# Reading a designed interface on a Bacillales DNA gyrase inhibitor

A tryptophan lies on one helix of this target, a DNA gyrase inhibitor from Bacillales, and it offers a binder a broad, mostly greasy surface. The sequence used here may be a single domain of the protein. The binder is a 65-residue minibinder. Nothing below was measured: a structure prediction model built every complex, and each effect comes from comparing how it scored the interfaces.

Target: MKIKIENLPNYHIAYVRQVGPYGPQNAQTMGKLKNWAKDNNLLHEKAIILGIAQDHPDTTPPEKCRYDACLVISNNYEIDEAVSKSELPGGKYAIYKVKHTAEDIQQAWDEIFTELLNSGYQIDDRSIFERYSIELVEQDYCEICVPVK

Starting design: MKTKEELRKMSPEEILEYFREHFERLVERLRRRGLDSPDVIAMFRRIAFAFYLKLLSDVLSEENQ

Backbone model:
Amino acid sequence: MKIKIENLPNYHIAYVRQVGPYGPQNAQTMGKLKNWAKDNNLLHEKAIILGIAQDHPDTTPPEKCRYDACLVISNNYEIDEAVSKSELPGGKYAIYKVKHTAEDIQQAWDEIFTELLNSGYQIDDRSIFERYSIELVEQDYCEICVPVK
Amino acid sequence: MKTKEELRKMSPEEILEYFREHFERLVERLRRRGLDSPDVIAMFRRIAFAFYLKLLSDVLSEENQ
Repeated sequence: MKIKIENLPNYHIAYVRQVGPYGPQNAQTMGKLKNWAKDNNLLHEKAIILGIAQDHPDTTPPEKCRYDACLVISNNYEIDEAVSKSELPGGKYAIYKVKHTAEDIQQAWDEIFTELLNSGYQIDDRSIFERYSIELVEQDYCEICVPVK
Repeated sequence: MKTKEELRKMSPEEILEYFREHFERLVERLRRRGLDSPDVIAMFRRIAFAFYLKLLSDVLSEENQ
């Protein structure tokens, strides 16, 4: 698998934050975001949804772990009380398209580690996130977006 | 988990094997809690992967002491 490099714009996001153990609840949190997006007519063909685990599960008490389900919005979109607004910095990202099955992710993991070790890219301090488009989700894919410098 | 200082003493191949073993221990903890469905394991693998990558990058970028 080759690293695909993409220069991303700054993302403005509306998001729902889960605080508590990662697990099946992550899907419910994403459902809340998607419902909000649908109710506001934001869930179009070109909608971009992100998933961001903010806290390391091995070093963070489960009850304090934060997961953000995010929708990319326009800079000027006025949100309501159901969601929060933030910004993710743009720039250079290494993009890995993966299927959601456990087997495919394990194989992609080994290949991505090896490729990054050999490539000379340095991972930046910006967030690593999962990116979903309608097209990707319909094919059971997501993208792992790794900030590089 | 090992510290950055401990990891710097290991080869890249040793670090990758350490991360695999560490993740398998996480999977075992999830299994004991009944949280080992394929979807949950896949989610934790993506999350752990992101944090292991950041740790590896920090270790490699501090190539001198």

The tryptophan is the target's W109. In the starting model, the binder's F23, R45, F49 and Y52 all lie against it. Nearby, the target's F113 meets a row of binder side chains that includes L16, F19 and L56. Elsewhere, the target's D58 forms a salt bridge with the binder's R29 and hydrogen bonds with its H22 and Y52. Helices 2 and 3 of the binder supply nearly all of these contacts.

Each mutant below is compared with the incumbent, the best design so far.

## 1. F to H at position 49

What happens if the binder's F49, on helix 3, becomes histidine? The phenylalanine packs against the target's W109, I112, F113 and I144.

Result: predicted affinity is about the same, and the starting design remains the incumbent. The model docks this mutant differently, with H49 against the target's Y22 and P57. Because the whole pose moves, the result says little about how histidine would fare in the original pocket.

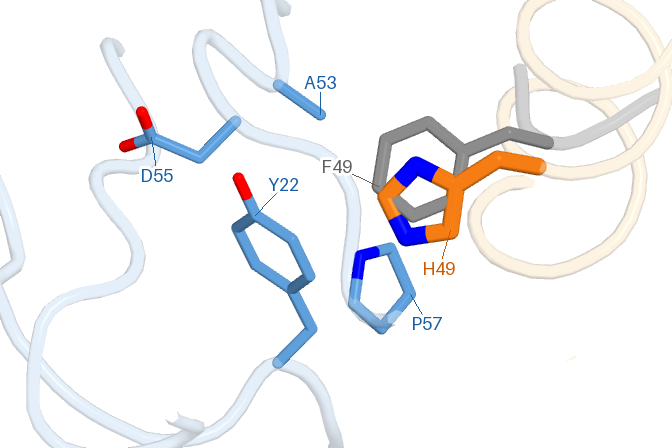
The binder's F49 (gray) and its replacement H49 (orange), with the target's Y22, A53, D55 and P57 in blue. Dashes in these pictures mark polar contacts in a single prediction; the text goes by what most predictions agree on, which may be fewer bonds.

## 2. F to K at position 23

Can a lysine replace the binder's F23? This helix 2 residue rests on the target's W109.

Result: the mutant is less likely to bind, by the model, and the incumbent stays. The prediction doesn't settle on a reliable pose, so the lysine's contacts can't be read. A likely reason is that a charged chain is a poor substitute for an aromatic ring beside a tryptophan.

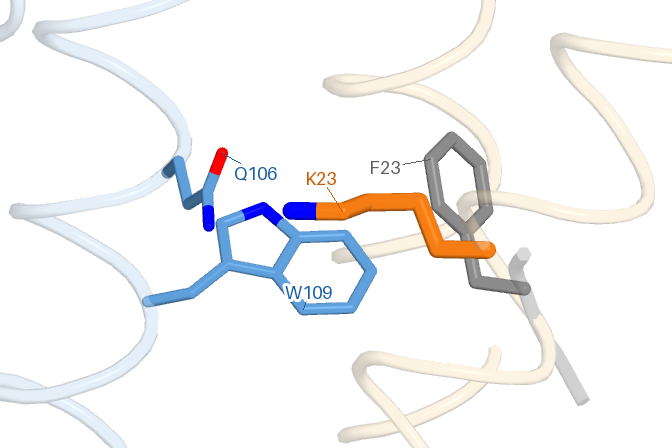
F23 and K23 of the binder, shown with the target's Q106 and W109.

## 3. F to M at position 49

What does methionine do at position 49 of the binder, where the incumbent's phenylalanine touches the target's W109, I112, F113 and I144?

Result: the substitution is predicted to strengthen binding, and this mutant becomes the incumbent. M49 keeps W109 and I112 but gives up F113 and I144. Around it, the binder's A48 now meets W109 and Y52 reaches the target's H56, while M43 loses Y22. Methionine is greasy and flexible, which may let it share this surface with its neighbors.

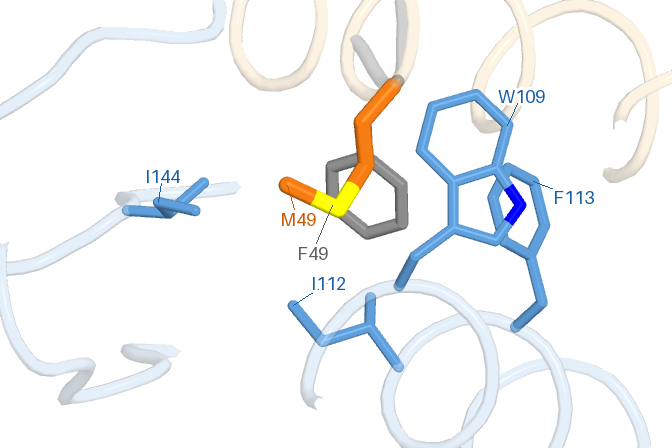
F49 and M49 of the binder, shown with the target's W109, I112, F113 and I144.

## 4. R to Q at position 20

Does the binder need its charge at R20? This helix 2 arginine forms a salt bridge with the target's D110.

Result: predicted affinity hardly moves, so the incumbent is kept. Q20 loses the salt bridge and only grazes the target's W109, while the binder's F44 gains contact with P57. The charge pair seems to add little here, or its loss is offset elsewhere.

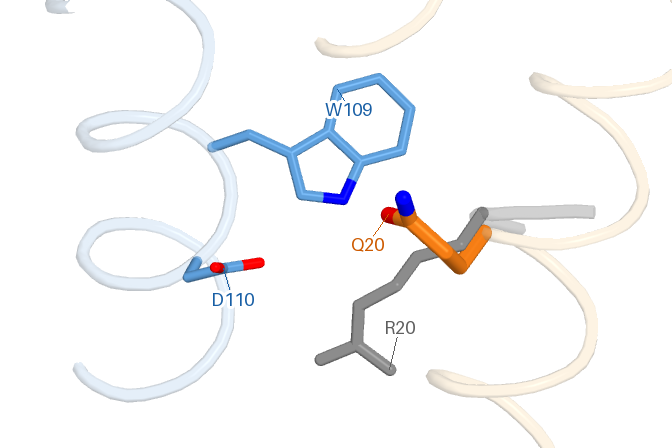
R20 and Q20 of the binder, shown with the target's W109 and D110.

## 5. F to L at position 44

Is an aromatic ring needed at the binder's F44? In the incumbent, this helix 3 residue packs on the target's Y22.

Result: the mutant is about as likely to bind, by the model, and the incumbent is unchanged. L44 still packs on Y22. One greasy side chain apparently serves as well as the other.

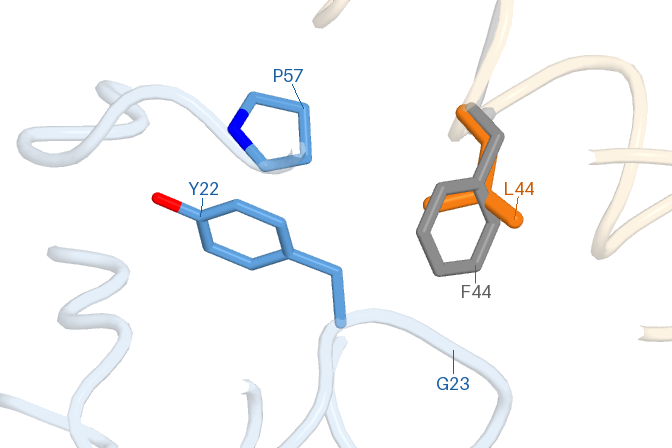
F44 and L44 of the binder, shown with the target's Y22, G23 and P57.

## 6. F to N at position 51

Could a small polar residue stand in for the binder's F51? The phenylalanine, on helix 3, nestles among the target's A53, D55, H56 and P57.

Result: the substitution is predicted to weaken binding greatly, and it is not carried forward. N51 hydrogen-bonds to H56 and packs on it, but its contacts with A53, D55 and P57 are gone. The binder's Y52 also lets go of H56. The new hydrogen bond probably can't repay the lost greasy surface.

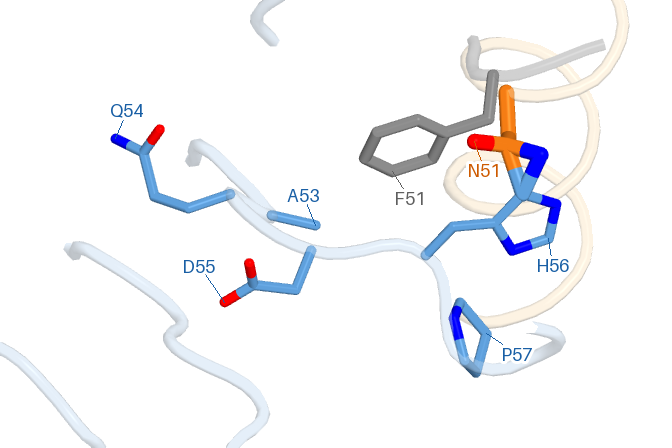
F51 and N51 of the binder, shown with the target's A53, Q54, D55, H56 and P57.

## 7. F to S at position 44

How small can the binder's position 44 become? The incumbent's phenylalanine sits on the target's Y22, and here it is cut back to serine.

Result: predicted affinity is essentially level, so the incumbent stands. S44 has only slight contact with Y22 and P57, and the pose shifts. The binder's L26 picks up P57 and D58, while its F23 leaves W109 and its V40 leaves P24. Those gains and losses may roughly cancel.

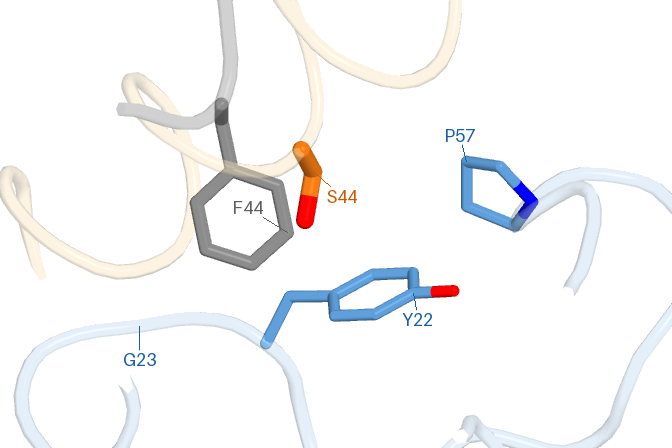
F44 and S44 of the binder, shown with the target's Y22, G23 and P57.

## 8. F to T at position 44

And threonine at the same position, again replacing the phenylalanine that packs on the target's Y22?

Result: the mutant is predicted to bind more tightly, and it becomes the incumbent. T44 packs on P57, and the pose shifts much as it does with serine: the binder's L26 gains P57, while F23 gives up W109 and V40 gives up P24. In addition, I15 reaches L117 and L16 reaches D110. Threonine's extra methyl group may explain why it holds P57 where serine barely does.

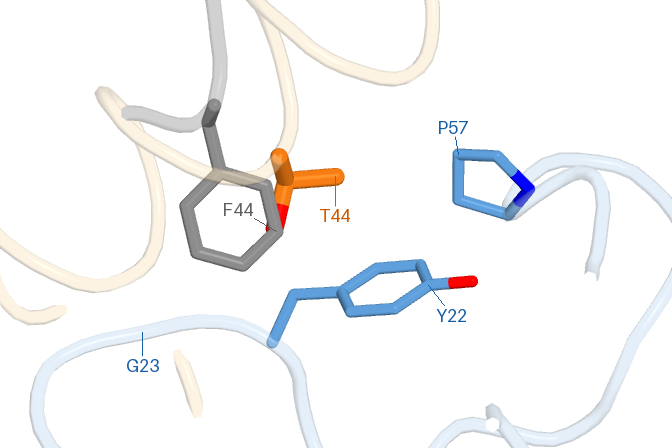
F44 and T44 of the binder, shown with the target's Y22, G23 and P57.

## 9. S to Y at position 61

Near the end of helix 3, the binder's S61 makes only slight contact with the target's Q122. Would a tyrosine there find more to hold?

Result: the mutant is far less likely to bind, by the model, and is set aside. Y61 does pack on the target's G23 and P24, but only because the whole binder docks differently. The bulky ring may not fit in the incumbent's pose.

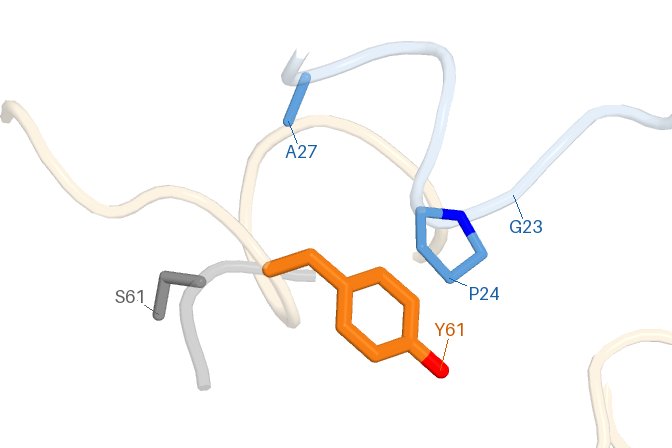
S61 and Y61 of the binder, shown with the target's G23, P24 and A27.

## 10. I to W at position 47

What if the binder's I47 grows into a tryptophan? The isoleucine, on helix 3, packs on the target's Y22, A53 and P57.

Result: there is no real change in predicted affinity, and the incumbent holds its place. W47 keeps Y22 and A53, drops P57, and adds G51, Y67 and E130. Meanwhile the binder's L16 loses D110, M43 loses N26 and K54 loses its hydrogen bond to the backbone of R126. The larger side chain's reach seems to be paid for elsewhere.

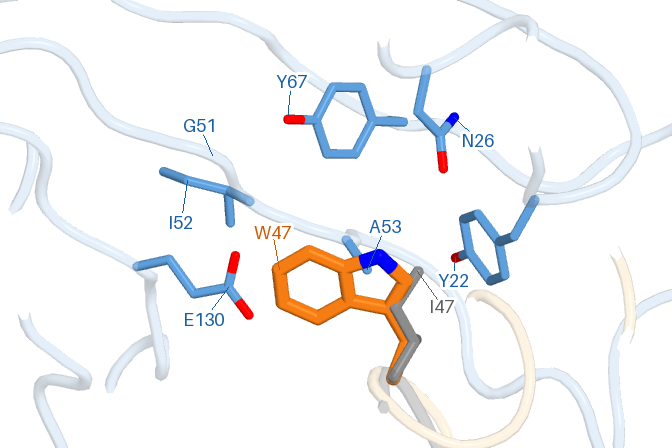
I47 and W47 of the binder, shown with the target's Y22, N26, G51, I52, A53, Y67 and E130.

## 11. L to F at position 60

Will a phenylalanine work in place of the binder's L60, which packs on the target's L117 from helix 3?

Result: predicted affinity is much lower, and the incumbent remains. The pose is a different one, with F60 against the target's G23 and P24 instead of L117. As at position 61, the added aromatic bulk may be hard to fit in the original arrangement.

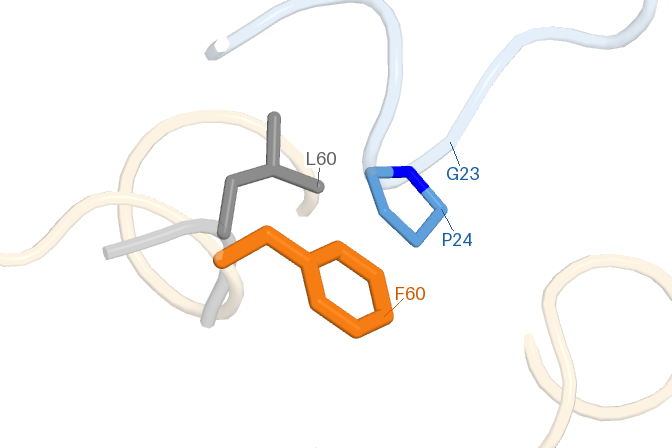
L60 and F60 of the binder, shown with the target's G23 and P24.

## 12. V to E at position 40, with A to F at position 48

What do two substitutions on helix 3 do together? The binder's V40 barely reaches the target's Y22, G23 and P24, and its A48 barely reaches P57.

Result: the double mutant is predicted to bind more tightly and becomes the incumbent. E40 packs on G23 and P24, and F48 packs on D58. The binder's S57 also hydrogen-bonds to the backbone of I123. Both new side chains are larger and make firmer contact, but no mutant separates them, so the credit can't be divided.

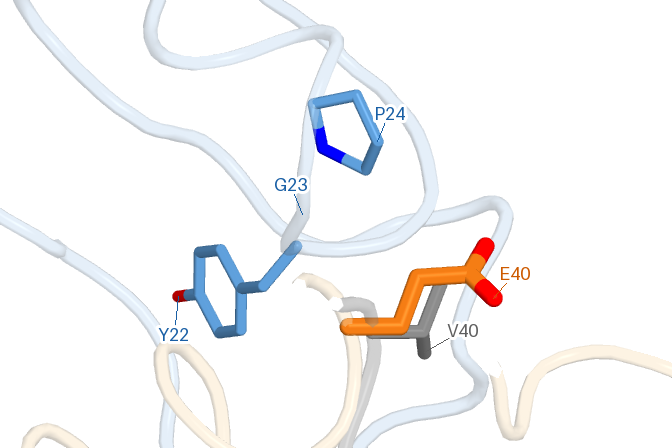
V40 and E40 of the binder, shown with the target's Y22, G23 and P24.

## 13. T to V at position 44, with Y to K at position 52

Can the binder trade a tyrosine for a charge facing the target's D58? Y52 packs on H56 and D58 and hydrogen-bonds to D58. T44, changed at the same time, packs on P57.

Result: this pair is predicted to weaken binding severely, and the incumbent stays. V44 still packs on P57, and K52 forms a salt bridge with D58. Even so, contact with H56 is lost, as are several made by the binder's P12, I15 and L16. The lysine's charge may not replace the tyrosine's aromatic surface, though the two changes can't be told apart here.

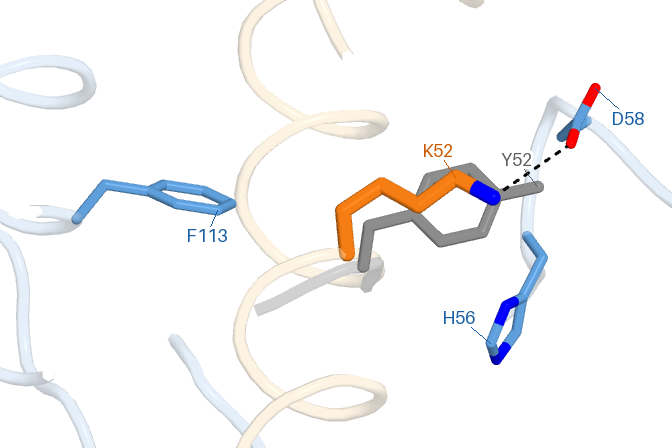
Y52 and K52 of the binder, shown with the target's H56, D58 and F113.

## 14. Y to M at position 52

What if position 52 of the binder is greasy but not aromatic? Methionine replaces the tyrosine that packs on the target's H56 and D58 and hydrogen-bonds to D58.

Result: the mutant is less likely to bind, by the model, and goes no further. M52 barely meets H56 or D58, and the hydrogen bond is gone. The binder's F48 gains H56, but P12 and L16 lose T114. Methionine has no hydroxyl to hydrogen-bond with the aspartate, which probably matters.

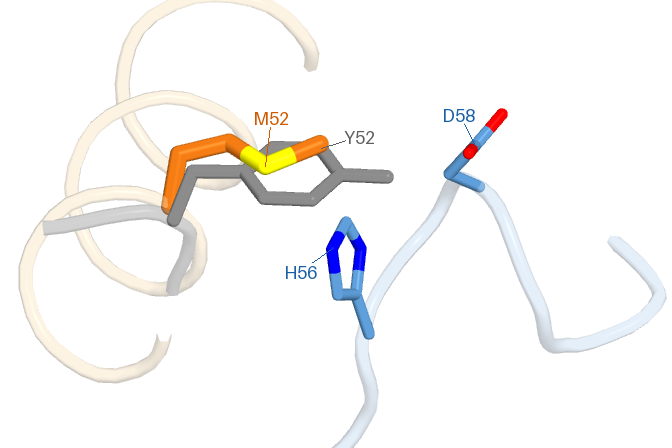
Y52 and M52 of the binder, shown with the target's H56 and D58.

## 15. F to M at position 19

Does the binder's F19 need its ring? From helix 2 it packs on the target's F113, and methionine takes its place.

Result: predicted affinity is lower, so the incumbent is kept. M19 still packs on F113, but the binder's L16 loses T114, R46 loses W109 and Y52 loses its hydrogen bond to D58. Losing an aromatic partner for F113 may contribute.

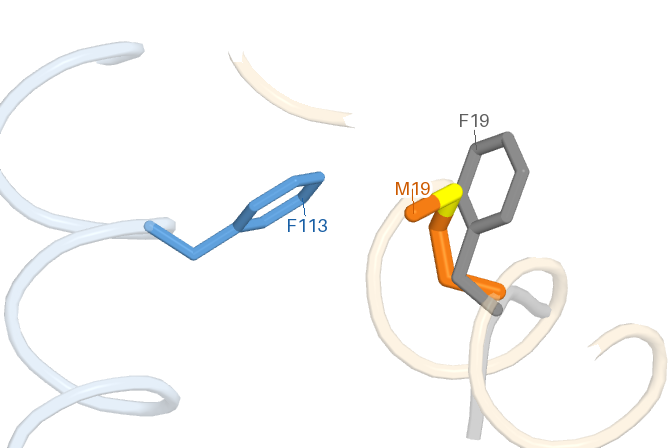
F19 and M19 of the binder, shown with the target's F113.

## 16. M to E at position 43

How does a negative charge fare at the binder's M43? The methionine, on helix 3, packs on the target's Y22, G23 and N26.

Result: binding is predicted to be far weaker, and the incumbent is unchanged. E43 keeps all three contacts and even adds a hydrogen bond to N26, so the local contacts don't explain the drop. Burying a charge where a greasy side chain sat is a plausible cost.

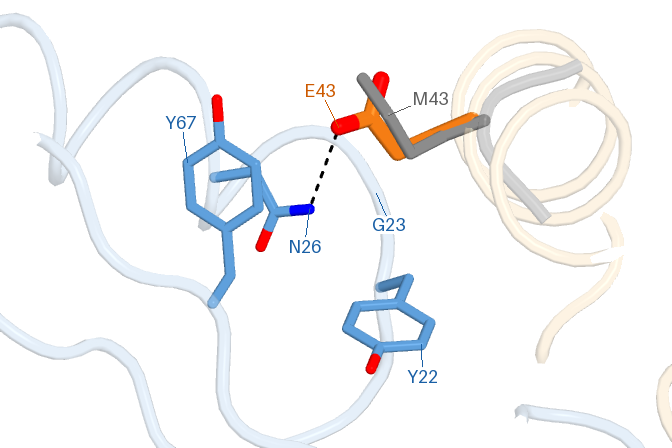
M43 and E43 of the binder, shown with the target's Y22, G23, N26 and Y67.

## 17. F to H at position 19, with Y to W at position 52

What if two aromatic residues of the binder are exchanged for other ring-bearing ones? F19 packs on the target's F113, while Y52 packs on H56 and D58 and hydrogen-bonds to D58.

Result: the double mutant is far less likely to bind, by the model, and the incumbent stays. H19 hardly touches F113, W52 hardly touches H56, and the contact with D58 is lost. The binder's P12 also loses T114, L117 and N118. Histidine is more polar than phenylalanine, and tryptophan lacks tyrosine's hydroxyl, but the two effects can't be separated.

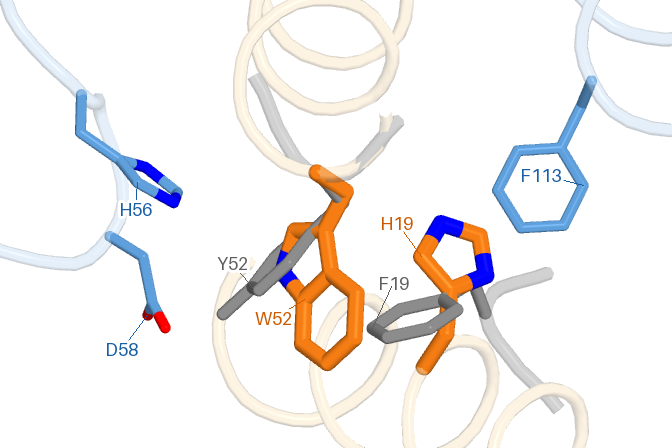
F19 and Y52 of the binder with their replacements H19 and W52, shown with the target's H56, D58 and F113.

## 18. L to G at position 16

What does the side chain of the binder's L16 contribute? This helix 2 leucine packs on the target's D110, F113 and T114, and glycine removes it.

Result: the substitution is predicted to weaken binding greatly, and the incumbent is retained. G16 makes no steady contact with the target, and the neighboring P12 and I15 lose contacts too. Losing the greasy side chain is the likeliest cause.

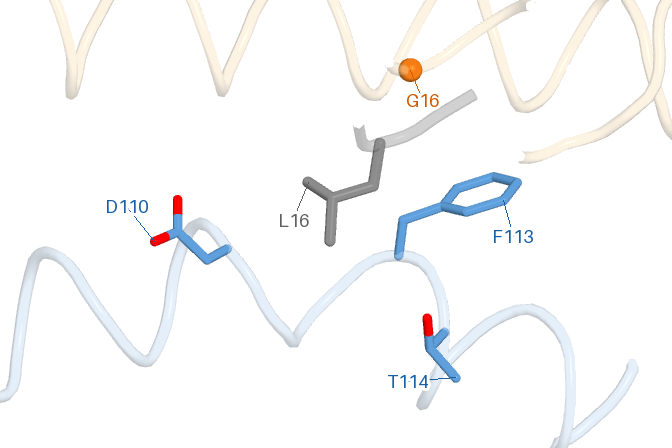
L16 and G16 of the binder, shown with the target's D110, F113 and T114.

## The final design

The best design overall is the double mutant from section 12. It carries M49, T44, E40 and F48, and its predicted affinity is far higher than that of the starting design.

Final design: MKTKEELRKMSPEEILEYFREHFERLVERLRRRGLDSPDEIAMTRRIFMAFYLKLLSDVLSEENQ

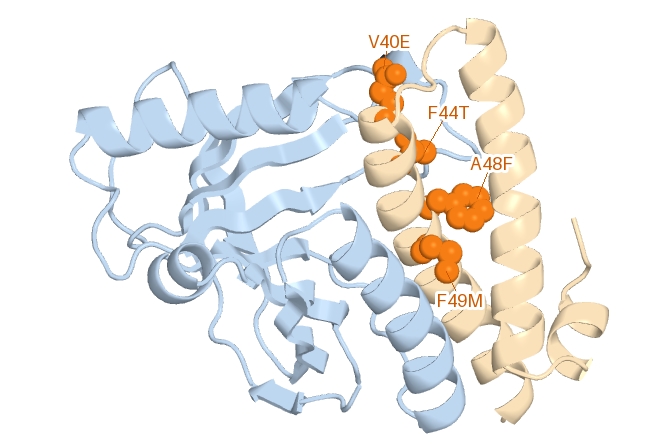
The whole final complex, with the target in pale blue, the binder in pale orange and the side chains that differ from the start as orange spheres.

## What this target wants from a binder

The predictions favor a greasy face on helix 2 against the target's F113. Leucine at position 16 fills it, and glycine there costs a great deal. Position 19 does best as phenylalanine: methionine is worse, and histidine appeared only in a poor double mutant.

On helix 3, position 51 favors a large aromatic among A53, D55 and H56, not a small polar residue. Position 52 favors tyrosine, which combines a ring with a hydrogen bond to D58. Methionine falls short on its own, while lysine and tryptophan were tried only alongside other changes. Position 43 favors an uncharged, greasy side chain near Y22.

Position 49 favors methionine over phenylalanine beside W109. Position 44 tolerates leucine and serine in place of phenylalanine, but threonine against P57 does better. Glutamate at 40 and phenylalanine at 48 help as a pair, with their shares unknown.

Some sites are forgiving: tryptophan at 47 and glutamine at 20 each leave the prediction about level. Lysine at 23 is best avoided, although the improved designs no longer rely on F23's contact with W109. Large aromatics at 60 and 61 are also best avoided, since both come with a changed pose and a much weaker prediction.

The binder's R29, R46 and K54 make polar contacts in the final model but were never varied, so their importance remains open.